# Reading an antibody interface, one mutant at a time

A lone tryptophan sits on a helix of 6-carboxy-5,6,7,8-tetrahydropterin synthase from Novosphingobium, with charged residues and a loop close by. This patch is the target of an antibody Fv. All structures and outcomes here are computed rather than measured, with each change judged by how a structure predictor rates the interface.

Target sequence: MTKALTGASAILQVAHTGPDGRLHGHTYEVTGWWEGEPCAVEMQARLQSWLEKFDHQSLPPRMSRAEDIGRQCMMALGCTAVDVNRPLERLYARIEP

Starting antibody: VH: EVQLQQSGAEIVRSGASVKLSCAASGFTFNNYDIHWVKQRPEQGLEWIGWIFDAADFDAYAPKFQGKATMTADTSSNTAYLQLSRLTSEDTAVYFCNGADILSVSYDRGYWGQGTTLTVSS VL: DVLMTQTPLSLPVSLGDQASISCRSSQSLLNSFGKNRLEWYLQKPGQSPKLLIYKASNRASGVPDRFSGSGSGTDFTLKISRVEAEDLGVYYCFQNLFDNQTFGGGTKLEIK

Structure prediction before any mutation:
Amino acid sequence: MTKALTGASAILQVAHTGPDGRLHGHTYEVTGWWEGEPCAVEMQARLQSWLEKFDHQSLPPRMSRAEDIGRQCMMALGCTAVDVNRPLERLYARIEP
Amino acid sequence: EVQLQQSGAEIVRSGASVKLSCAASGFTFNNYDIHWVKQRPEQGLEWIGWIFDAADFDAYAPKFQGKATMTADTSSNTAYLQLSRLTSEDTAVYFCNGADILSVSYDRGYWGQGTTLTVSS
Amino acid sequence: DVLMTQTPLSLPVSLGDQASISCRSSQSLLNSFGKNRLEWYLQKPGQSPKLLIYKASNRASGVPDRFSGSGSGTDFTLKISRVEAEDLGVYYCFQNLFDNQTFGGGTKLEIK
């Protein structure tokens, strides 16, 4: 019996803009995975809408970890699993139930 | 139907504290943020801050750091704004505003009716 | 902090006129997804603000199509194609891109 997961990804830029207007921060690739074969385009739109809340924001220290971002994403979007990755730095976090 | 019901008008002495409430019905706070907005008599709107309690995440305008404290209670679906060391400058109407950040349309039209706070000497 | 400058401060109109209100921000309001984090609100006397436009150009639910928003980056415009009596009040632009979110100073739309 084959189980299918639908995946959607979006970029999260967590930035601190200094007085000179320069961006300082991290870029994450956030991927949500869902059971039940929902529409991937719709799930991507929801993921982007959620991530916009944090775009350009200074996150509190207790939410700055990739695992915490992933936990919040899973709770908000009902994902079966979430990947929160910094692939250029080869750093990966995966959140599962 | 989504509604935000704010607590009733308050008259409070200078130097005291007050805690205003904003109770939600028709949605839960899981995927909503709550903003607080101040409006002095015959003045414009001032953003106080916002809270997204599911993420334990908040932000305050610099003017209100140390003056205002926002909290939320997900079990009662109610957000709170506490104002401390009240002065006449705190006399205003205070609004709460909620937004569903998961909607693709991003509809942000939910406002409480406002709470009038009067600070007496 | 992002300064939001609205013009004009007062806009007298006759019913049926077209109205145009400008909002300029001191910094770009484009986010990483190409969306302008700019909103327009109307506040009538004694009432709560009402959202008209979000992300610069999208009408909120229940807002008549005579309202339209345009602009990008730092310059934004709200237009009302035919002003009705229910449109009178004070209009505010609002940015929610940065940590400290800020309102414009308001534009009062009133009868000549």

Numbering runs sequentially along each chain, without an antibody numbering scheme. Each mutant is built on and compared with the current lead, initially the starting antibody.

## Heavy-chain Val104→Pro, light-chain Phe98→Gly

Problem: Heavy-chain Val104, in CDR-H3, rests against the target helix at Ala45 and Arg46. Light-chain Phe98, in CDR-L3, only grazes target Gln57. What do proline and glycine do here?

Solution: The pair is predicted to be advantageous and becomes the current lead. Pro104 meets target Ala45 and Ser49, while Gly98 stays peripheral. Proline may stiffen its loop usefully, offsetting hydrogen bonds lost from CDR-L3, though either change could be responsible.

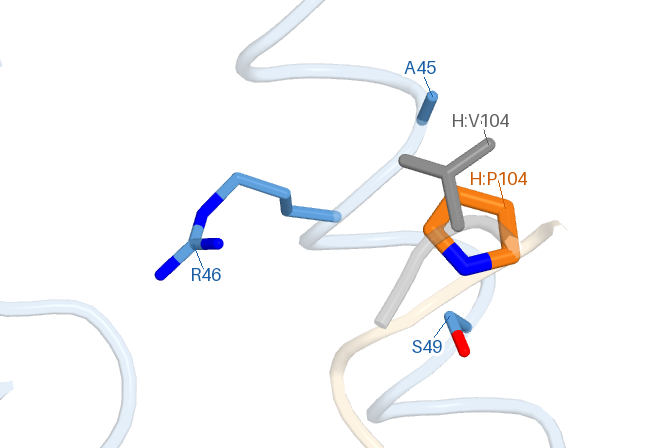
Heavy-chain Val104→Pro beside target Ala45, Arg46 and Ser49, with the old side chain gray, the new one orange and target residues blue. Only one of the repeated predictions is pictured each time, with dashes for its possible hydrogen bonds; a bond that most other predictions lack is treated as absent in the text.

## Heavy-chain Phe52→Tyr, light-chain Arg37→Met

Problem: Heavy-chain Phe52, in CDR-H2, touches target Lys53 and Phe54. Light-chain Arg37, in CDR-L1, forms a salt bridge with target Glu52. How does adding a hydroxyl while removing a charge turn out?

Solution: This mutant is a better predicted binder, and both changes stay. Tyr52 keeps the Phe54 contact and both touches and hydrogen-bonds to target Trp50, a plausible source of the gain. Met37 finds no steady partner, but light-chain Lys55 still pairs with Glu52.

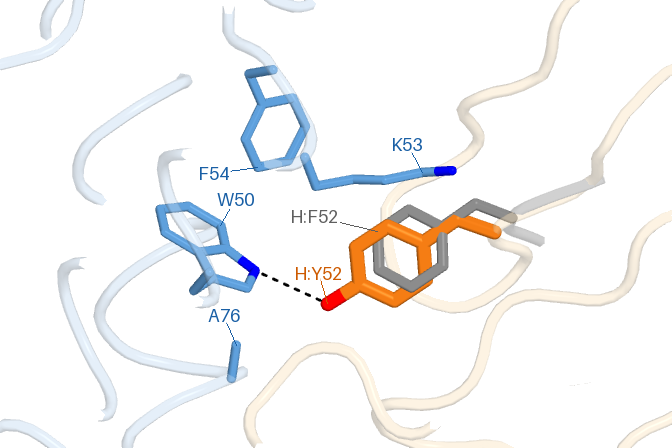
Heavy-chain Phe52→Tyr with target Trp50, Lys53 and Phe54.

## Heavy-chain Phe57→Lys, light-chain Phe33→Asn and Asp99→Ser

Problem: Heavy-chain Phe57 covers target Phe54, Gln57, Leu59 and Pro60. Light-chain Phe33 touches target Ile11, Gln48, Glu52 and Asp55, and light-chain Asp99 bonds through its backbone to target Gln57. What follows when both rings turn polar and the acid becomes serine?

Solution: The trio is predicted to be advantageous and is carried forward. Lys57 lies along target Phe54 and Pro60 and hydrogen-bonds to Gln57, which Ser99 also touches. Asn33 bonds to the backbone of target Ile11. These new bonds may suit a partly polar surface.

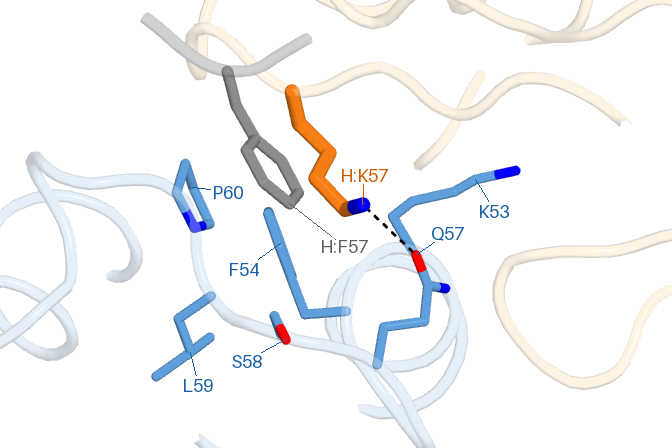
Heavy-chain Phe57→Lys near target Phe54, Gln57 and Pro60.

## Heavy-chain Trp50→Ser and Ala55→His

Problem: In CDR-H2, Trp50 leans on target Lys53, and Ala55 on target Phe54. What if the large residue shrinks and the small one grows?

Solution: The result is a far poorer predicted binder and is discarded. Ser50 has no steady contact, and His55 engages target Arg62 instead of Phe54. Losing the ring against Lys53 may be costly, although histidine could share the blame.

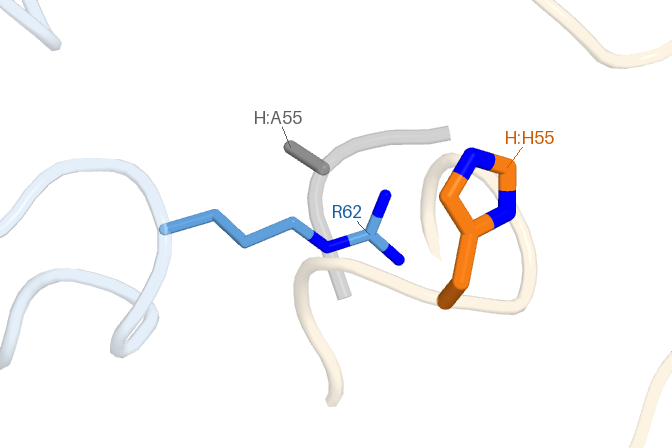
Heavy-chain Ala55→His near target Arg62, with the old binder laid onto the new pose.

## Heavy-chain Lys57→Met and Ile101→Val

Problem: Lys57 touches target Phe54 and Pro60 and bonds to Gln57. Ile101 contacts target Trp50 and Lys53, its backbone bonding to Ser49. How do methionine and valine compare?

Solution: They are predicted to be tolerated, with no real gain, so the current lead stands. Met57 keeps the same neighbors without the hydrogen bond, while Val101 adds a backbone bond to target Trp50. The effects may cancel, or both may be small.

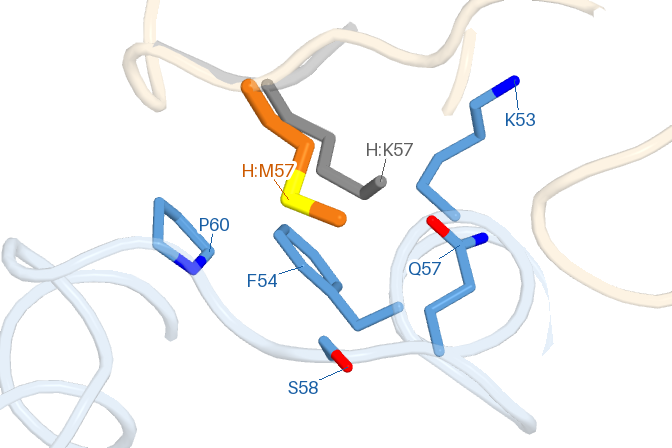
Heavy-chain Lys57→Met near target Phe54, Gln57 and Pro60.

## Heavy-chain Tyr106→Trp, light-chain Asn31→Gln and Lys55→Thr

Problem: Heavy-chain Tyr106 skims target Ser49 and Lys53, and light-chain Asn31 skims target Glu52, Asp55 and His56. Light-chain Lys55, in CDR-L2, forms a salt bridge with Glu52. What does replacing all three do?

Solution: The combination is predicted to be severely damaging and is dropped. The complex cannot be modelled reliably, so new contacts are unknown. Removing the remaining salt bridge to Glu52 is one possible cause.

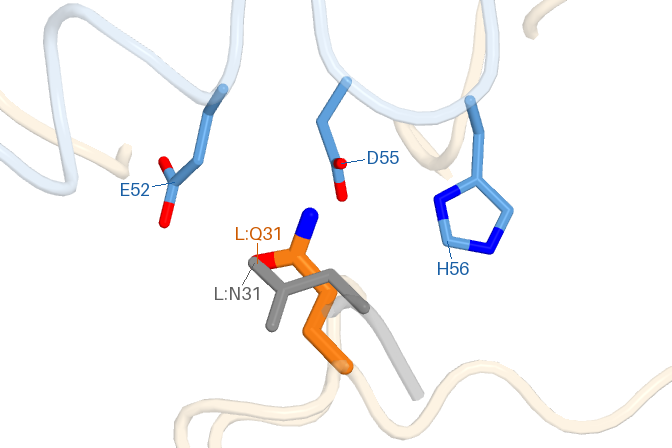
Light-chain Asn31→Gln near target Glu52, Asp55 and His56, with the mutant laid onto the earlier pose.

## Light-chain Gly98→Tyr and Ser99→Tyr

Problem: Gly98 brushes the target loop from Asp55 to Gln57, and Ser99 sits against Gln57. How do tyrosines fare here?

Solution: They make a poorer predicted binder and are not kept. Both rings make only glancing contact, and position 99 loses its fit against Gln57. Bulk apparently earns little at this edge.

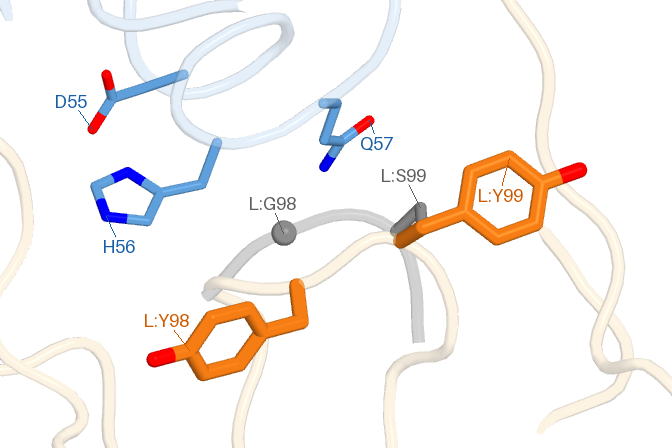
Light-chain Gly98→Tyr and Ser99→Tyr beside target Asp55, His56 and Gln57.

## Heavy-chain Pro104→Asn, light-chain Ser32→Val

Problem: In the current lead, heavy-chain Pro104 touches target Ala45 and Arg46. Light-chain Ser32 touches target Ile11 and hydrogen-bonds to Gln13 and Asp55. What happens when the first site turns polar and the second nonpolar?

Solution: Predicted binding is far poorer, and the mutant is set aside. Asn104 bonds to target Arg46, but CDR-H3 loses its backbone bonds to Ser49. Val32 retains contact without hydrogen bonds. Either loss could matter.

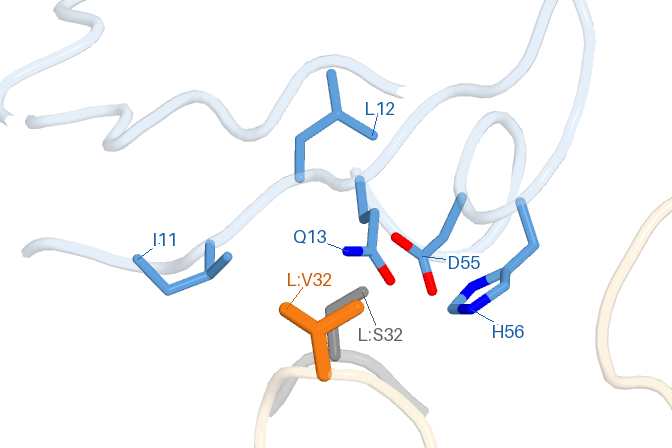
Light-chain Ser32→Val with target Ile11, Gln13 and Asp55.

## Heavy-chain Asp33→Glu and Lys57→Phe

Problem: Asp33, in CDR-H1, forms a salt bridge with target Lys53, while Lys57 bonds to target Gln57. What comes of a longer acid and the original ring?

Solution: The pair is predicted to be damaging and is left behind. Glu33 preserves the salt bridge, but Phe57 cannot bond to Gln57, and heavy-chain Tyr52 and Ala55 lose contacts. The bulkier side chains may unsettle their neighbors.

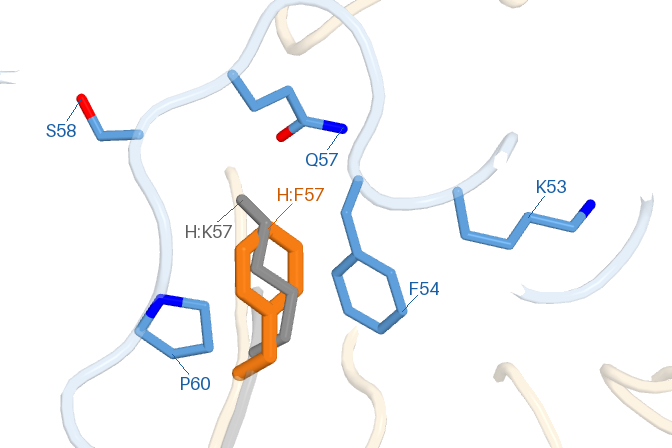
Heavy-chain Lys57→Phe near target Phe54, Gln57 and Pro60.

## Heavy-chain Asp56→Met, light-chain Leu97→His

Problem: Heavy-chain Asp56 lies against target Arg62, and light-chain Leu97 against target His56. What is the effect of methionine and histidine?

Solution: This is a poorer predicted binder, so the current lead holds. Both residues keep their partners, and the contacts do not explain the decline. An acid may simply suit the positive Arg62 better.

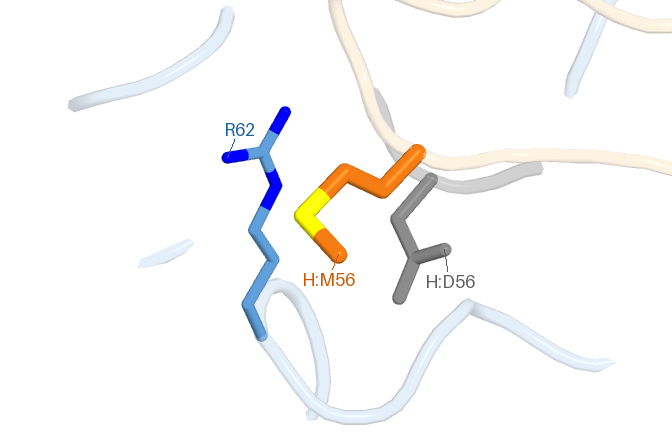
Heavy-chain Asp56→Met beside target Arg62.

## Heavy-chain Tyr106→Arg, light-chain Leu30→Ser

Problem: Heavy-chain Tyr106 lightly touches target Ser49 and Lys53, as light-chain Leu30 does target His56. How does making both more polar play out?

Solution: The changes are predicted to be tolerated but bring no gain and are not adopted. Arg106 has no lasting contact and Ser30 still grazes His56, suggesting that neither position bears much load.

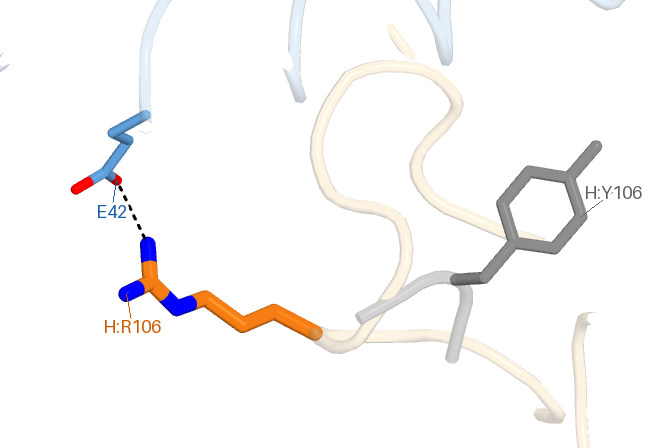
Heavy-chain Tyr106→Arg and target Glu42, with the old binder laid onto the new pose.

## Heavy-chain Asp33→Ser and Asp56→Gly

Problem: Asp33 pairs with target Lys53, and Asp56 adjoins target Arg62. What happens with small neutral residues in their place?

Solution: The predicted effect is heavily damaging, and the mutant is rejected. No trustworthy arrangement of the complex emerges. Charge complementarity probably matters here, though the acids' separate roles are unresolved.

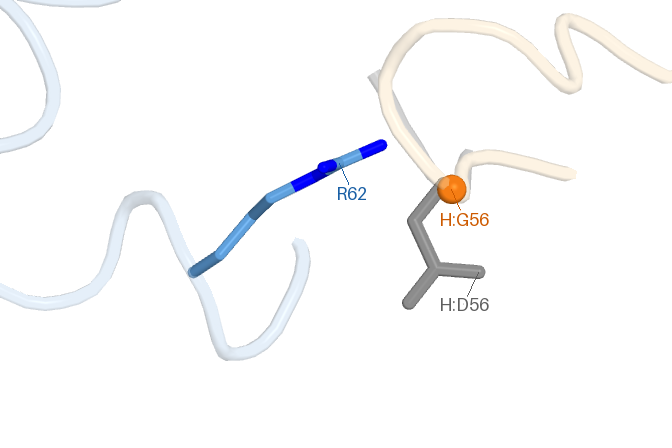
Heavy-chain Asp56→Gly near target Arg62, with the mutant laid onto the earlier pose.

## Heavy-chain Ile101→Val and Gly109→Phe

Problem: Ile101 touches target Trp50 and Lys53 and bonds to Ser49, whereas Gly109 has no steady target contact. How does valine fare with phenylalanine as its companion?

Solution: Together they give a better predicted binder, which becomes the current lead. Val101 again adds a backbone bond to target Trp50, while Phe109 stays off the target. Valine brought no net gain alongside Met57, so Phe109 may help indirectly by shaping CDR-H3, or Met57 may have masked a benefit.

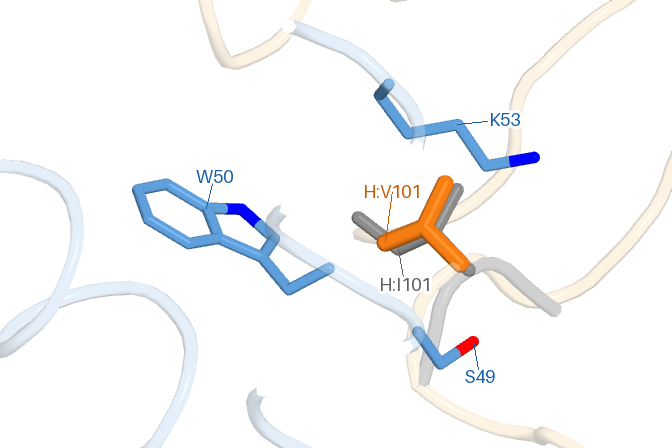
Heavy-chain Ile101→Val with target Ser49, Trp50 and Lys53.

## Heavy-chain Pro104→Gly, light-chain Ser32→His

Problem: Heavy-chain Pro104 now rests on target Ala45 and Ser49, and light-chain Ser32 bonds to target Gln13 and Asp55. What do a flexible residue and a polar ring offer?

Solution: They are predicted to be damaging and are not retained. Gly104 bonds to Ser49 through its backbone but leaves Ala45. His32 keeps the Gln13 bond and loses those to Asp55. Added flexibility or the lost bonds could be responsible.

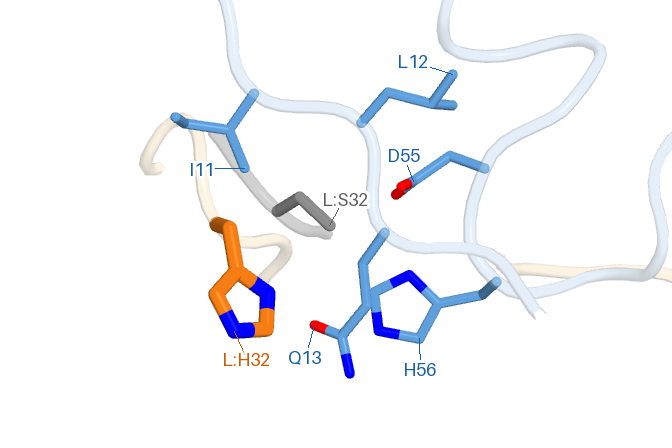
Light-chain Ser32→His with target Ile11, Gln13 and Asp55.

## Heavy-chain Asp56→Asn, light-chain Asn31→Gly and Ser32→Phe

Problem: Heavy-chain Asp56 meets target Arg62. Light-chain Asn31 sits loosely near target Glu52, Asp55 and His56, while Ser32 links Gln13 and Asp55. How does this triple mutant compare?

Solution: It is a much poorer predicted binder and goes no further. Asn56 still touches Arg62, without the charge. Phe32 keeps only its backbone bond to Asp55, and light-chain Asn33 loses target Ala10 and Ile11. A disturbed CDR-L1 probably contributes.

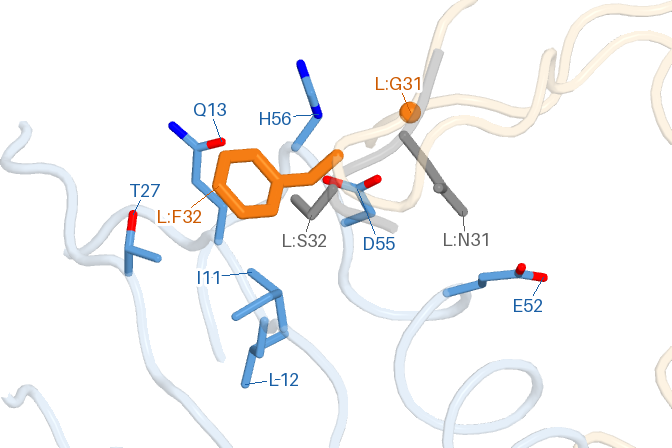
Light-chain Ser32→Phe and Asn31→Gly near target Ile11, Gln13 and Asp55.

## Heavy-chain Tyr52→Trp and Lys57→Leu

Problem: Tyr52 hydrogen-bonds to target Trp50 and Lys57 to target Gln57, and both touch target Phe54. What do more hydrophobic side chains achieve?

Solution: The outcome is predicted to be damaging, leaving the current lead in place. Trp52 and Leu57 both reach Phe54, but neither keeps its hydrogen bond. Since methionine at 57 was tolerated without one, the loss at 52 or poorer shape may matter more.

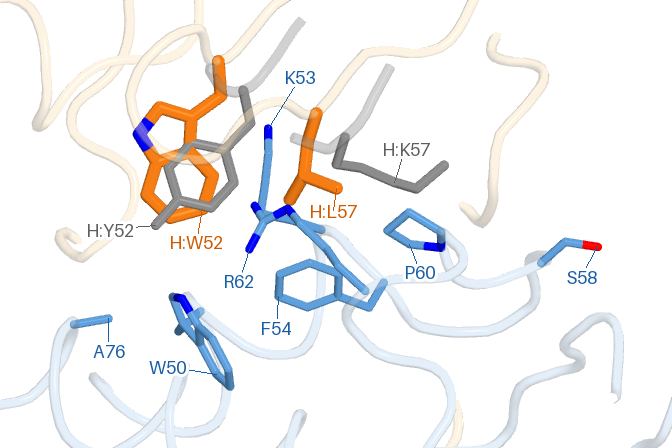
Heavy-chain Lys57→Leu and Tyr52→Trp near target Trp50, Phe54 and Pro60.

## Heavy-chain Lys57→Gly, light-chain Ser32→Val and Lys55→Arg

Problem: Heavy-chain Lys57 spans target Phe54, Gln57 and Pro60. Light-chain Ser32 bonds to target Gln13 and Asp55, and light-chain Lys55 pairs with target Glu52. What results from changing them together?

Solution: The mutant is a far poorer predicted binder and is abandoned. Arg55 preserves the salt bridge, but Gly57 scarcely reaches Pro60 and Val32 again forms no hydrogen bonds. Those losses are the likelier causes.

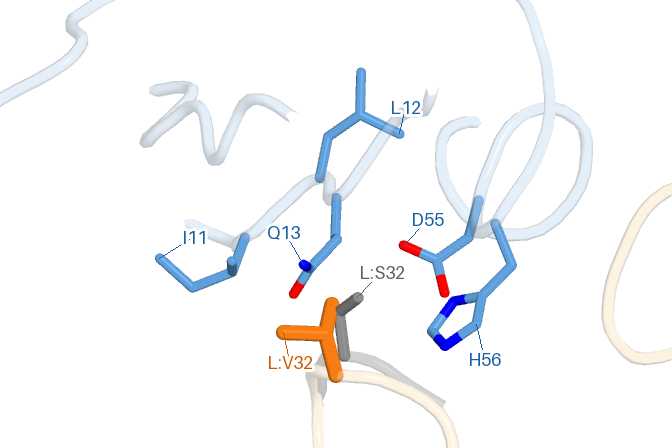
Light-chain Ser32→Val near target Ile11, Leu12, Gln13 and Asp55.

## What the target asks of a binder

The best design is the lead that gained heavy-chain Val101 and Phe109. It is a far better predicted binder than the start, with a confidently modelled interface.

Final sequence: VH: EVQLQQSGAEIVRSGASVKLSCAASGFTFNNYDIHWVKQRPEQGLEWIGWIYDAADKDAYAPKFQGKATMTADTSSNTAYLQLSRLTSEDTAVYFCNGADVLSPSYDRFYWGQGTTLTVSS VL: DVLMTQTPLSLPVSLGDQASISCRSSQSLLNSNGKNMLEWYLQKPGQSPKLLIYKASNRASGVPDRFSGSGSGTDFTLKISRVEAEDLGVYYCFQNLGSNQTFGGGTKLEIK

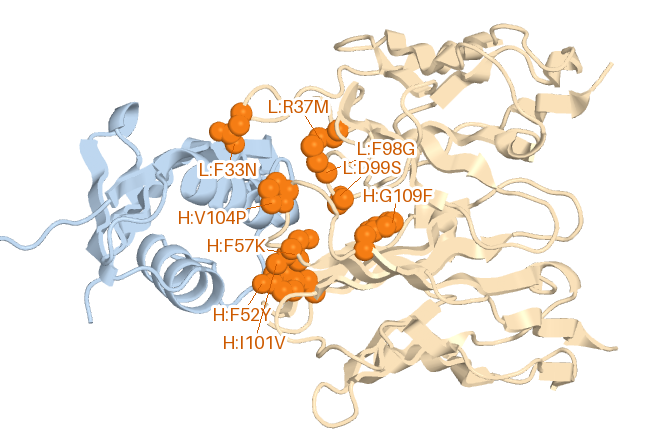
The final complex, with the target pale blue, the binder pale orange and side chains differing from the start as orange spheres.

Every mutant combined changes, so preferences at single positions are inferences. On the heavy chain, the predictions favor Asp33 and Trp50 against target Lys53, an acid at 56 beside target Arg62, and Tyr52 bonding to target Trp50. Position 57 suits a long, flexible side chain across target Phe54 and Pro60. Compact Val101 and Pro104 fit the target helix around Ser49, with Leu102 against target Trp50 and Leu77.

On the light chain, they favor small polar Ser32 and Asn33 for target Ile11, Gln13 and Asp55, a positive residue at 55 facing target Glu52, and small residues at 98 and 99.

They argue against stripping the heavy-chain acids, adding rings at the edge of CDR-L3, and replacing light-chain Ser32: every mutant lacking that serine loses its side-chain bond to target Asp55 and is a poorer predicted binder.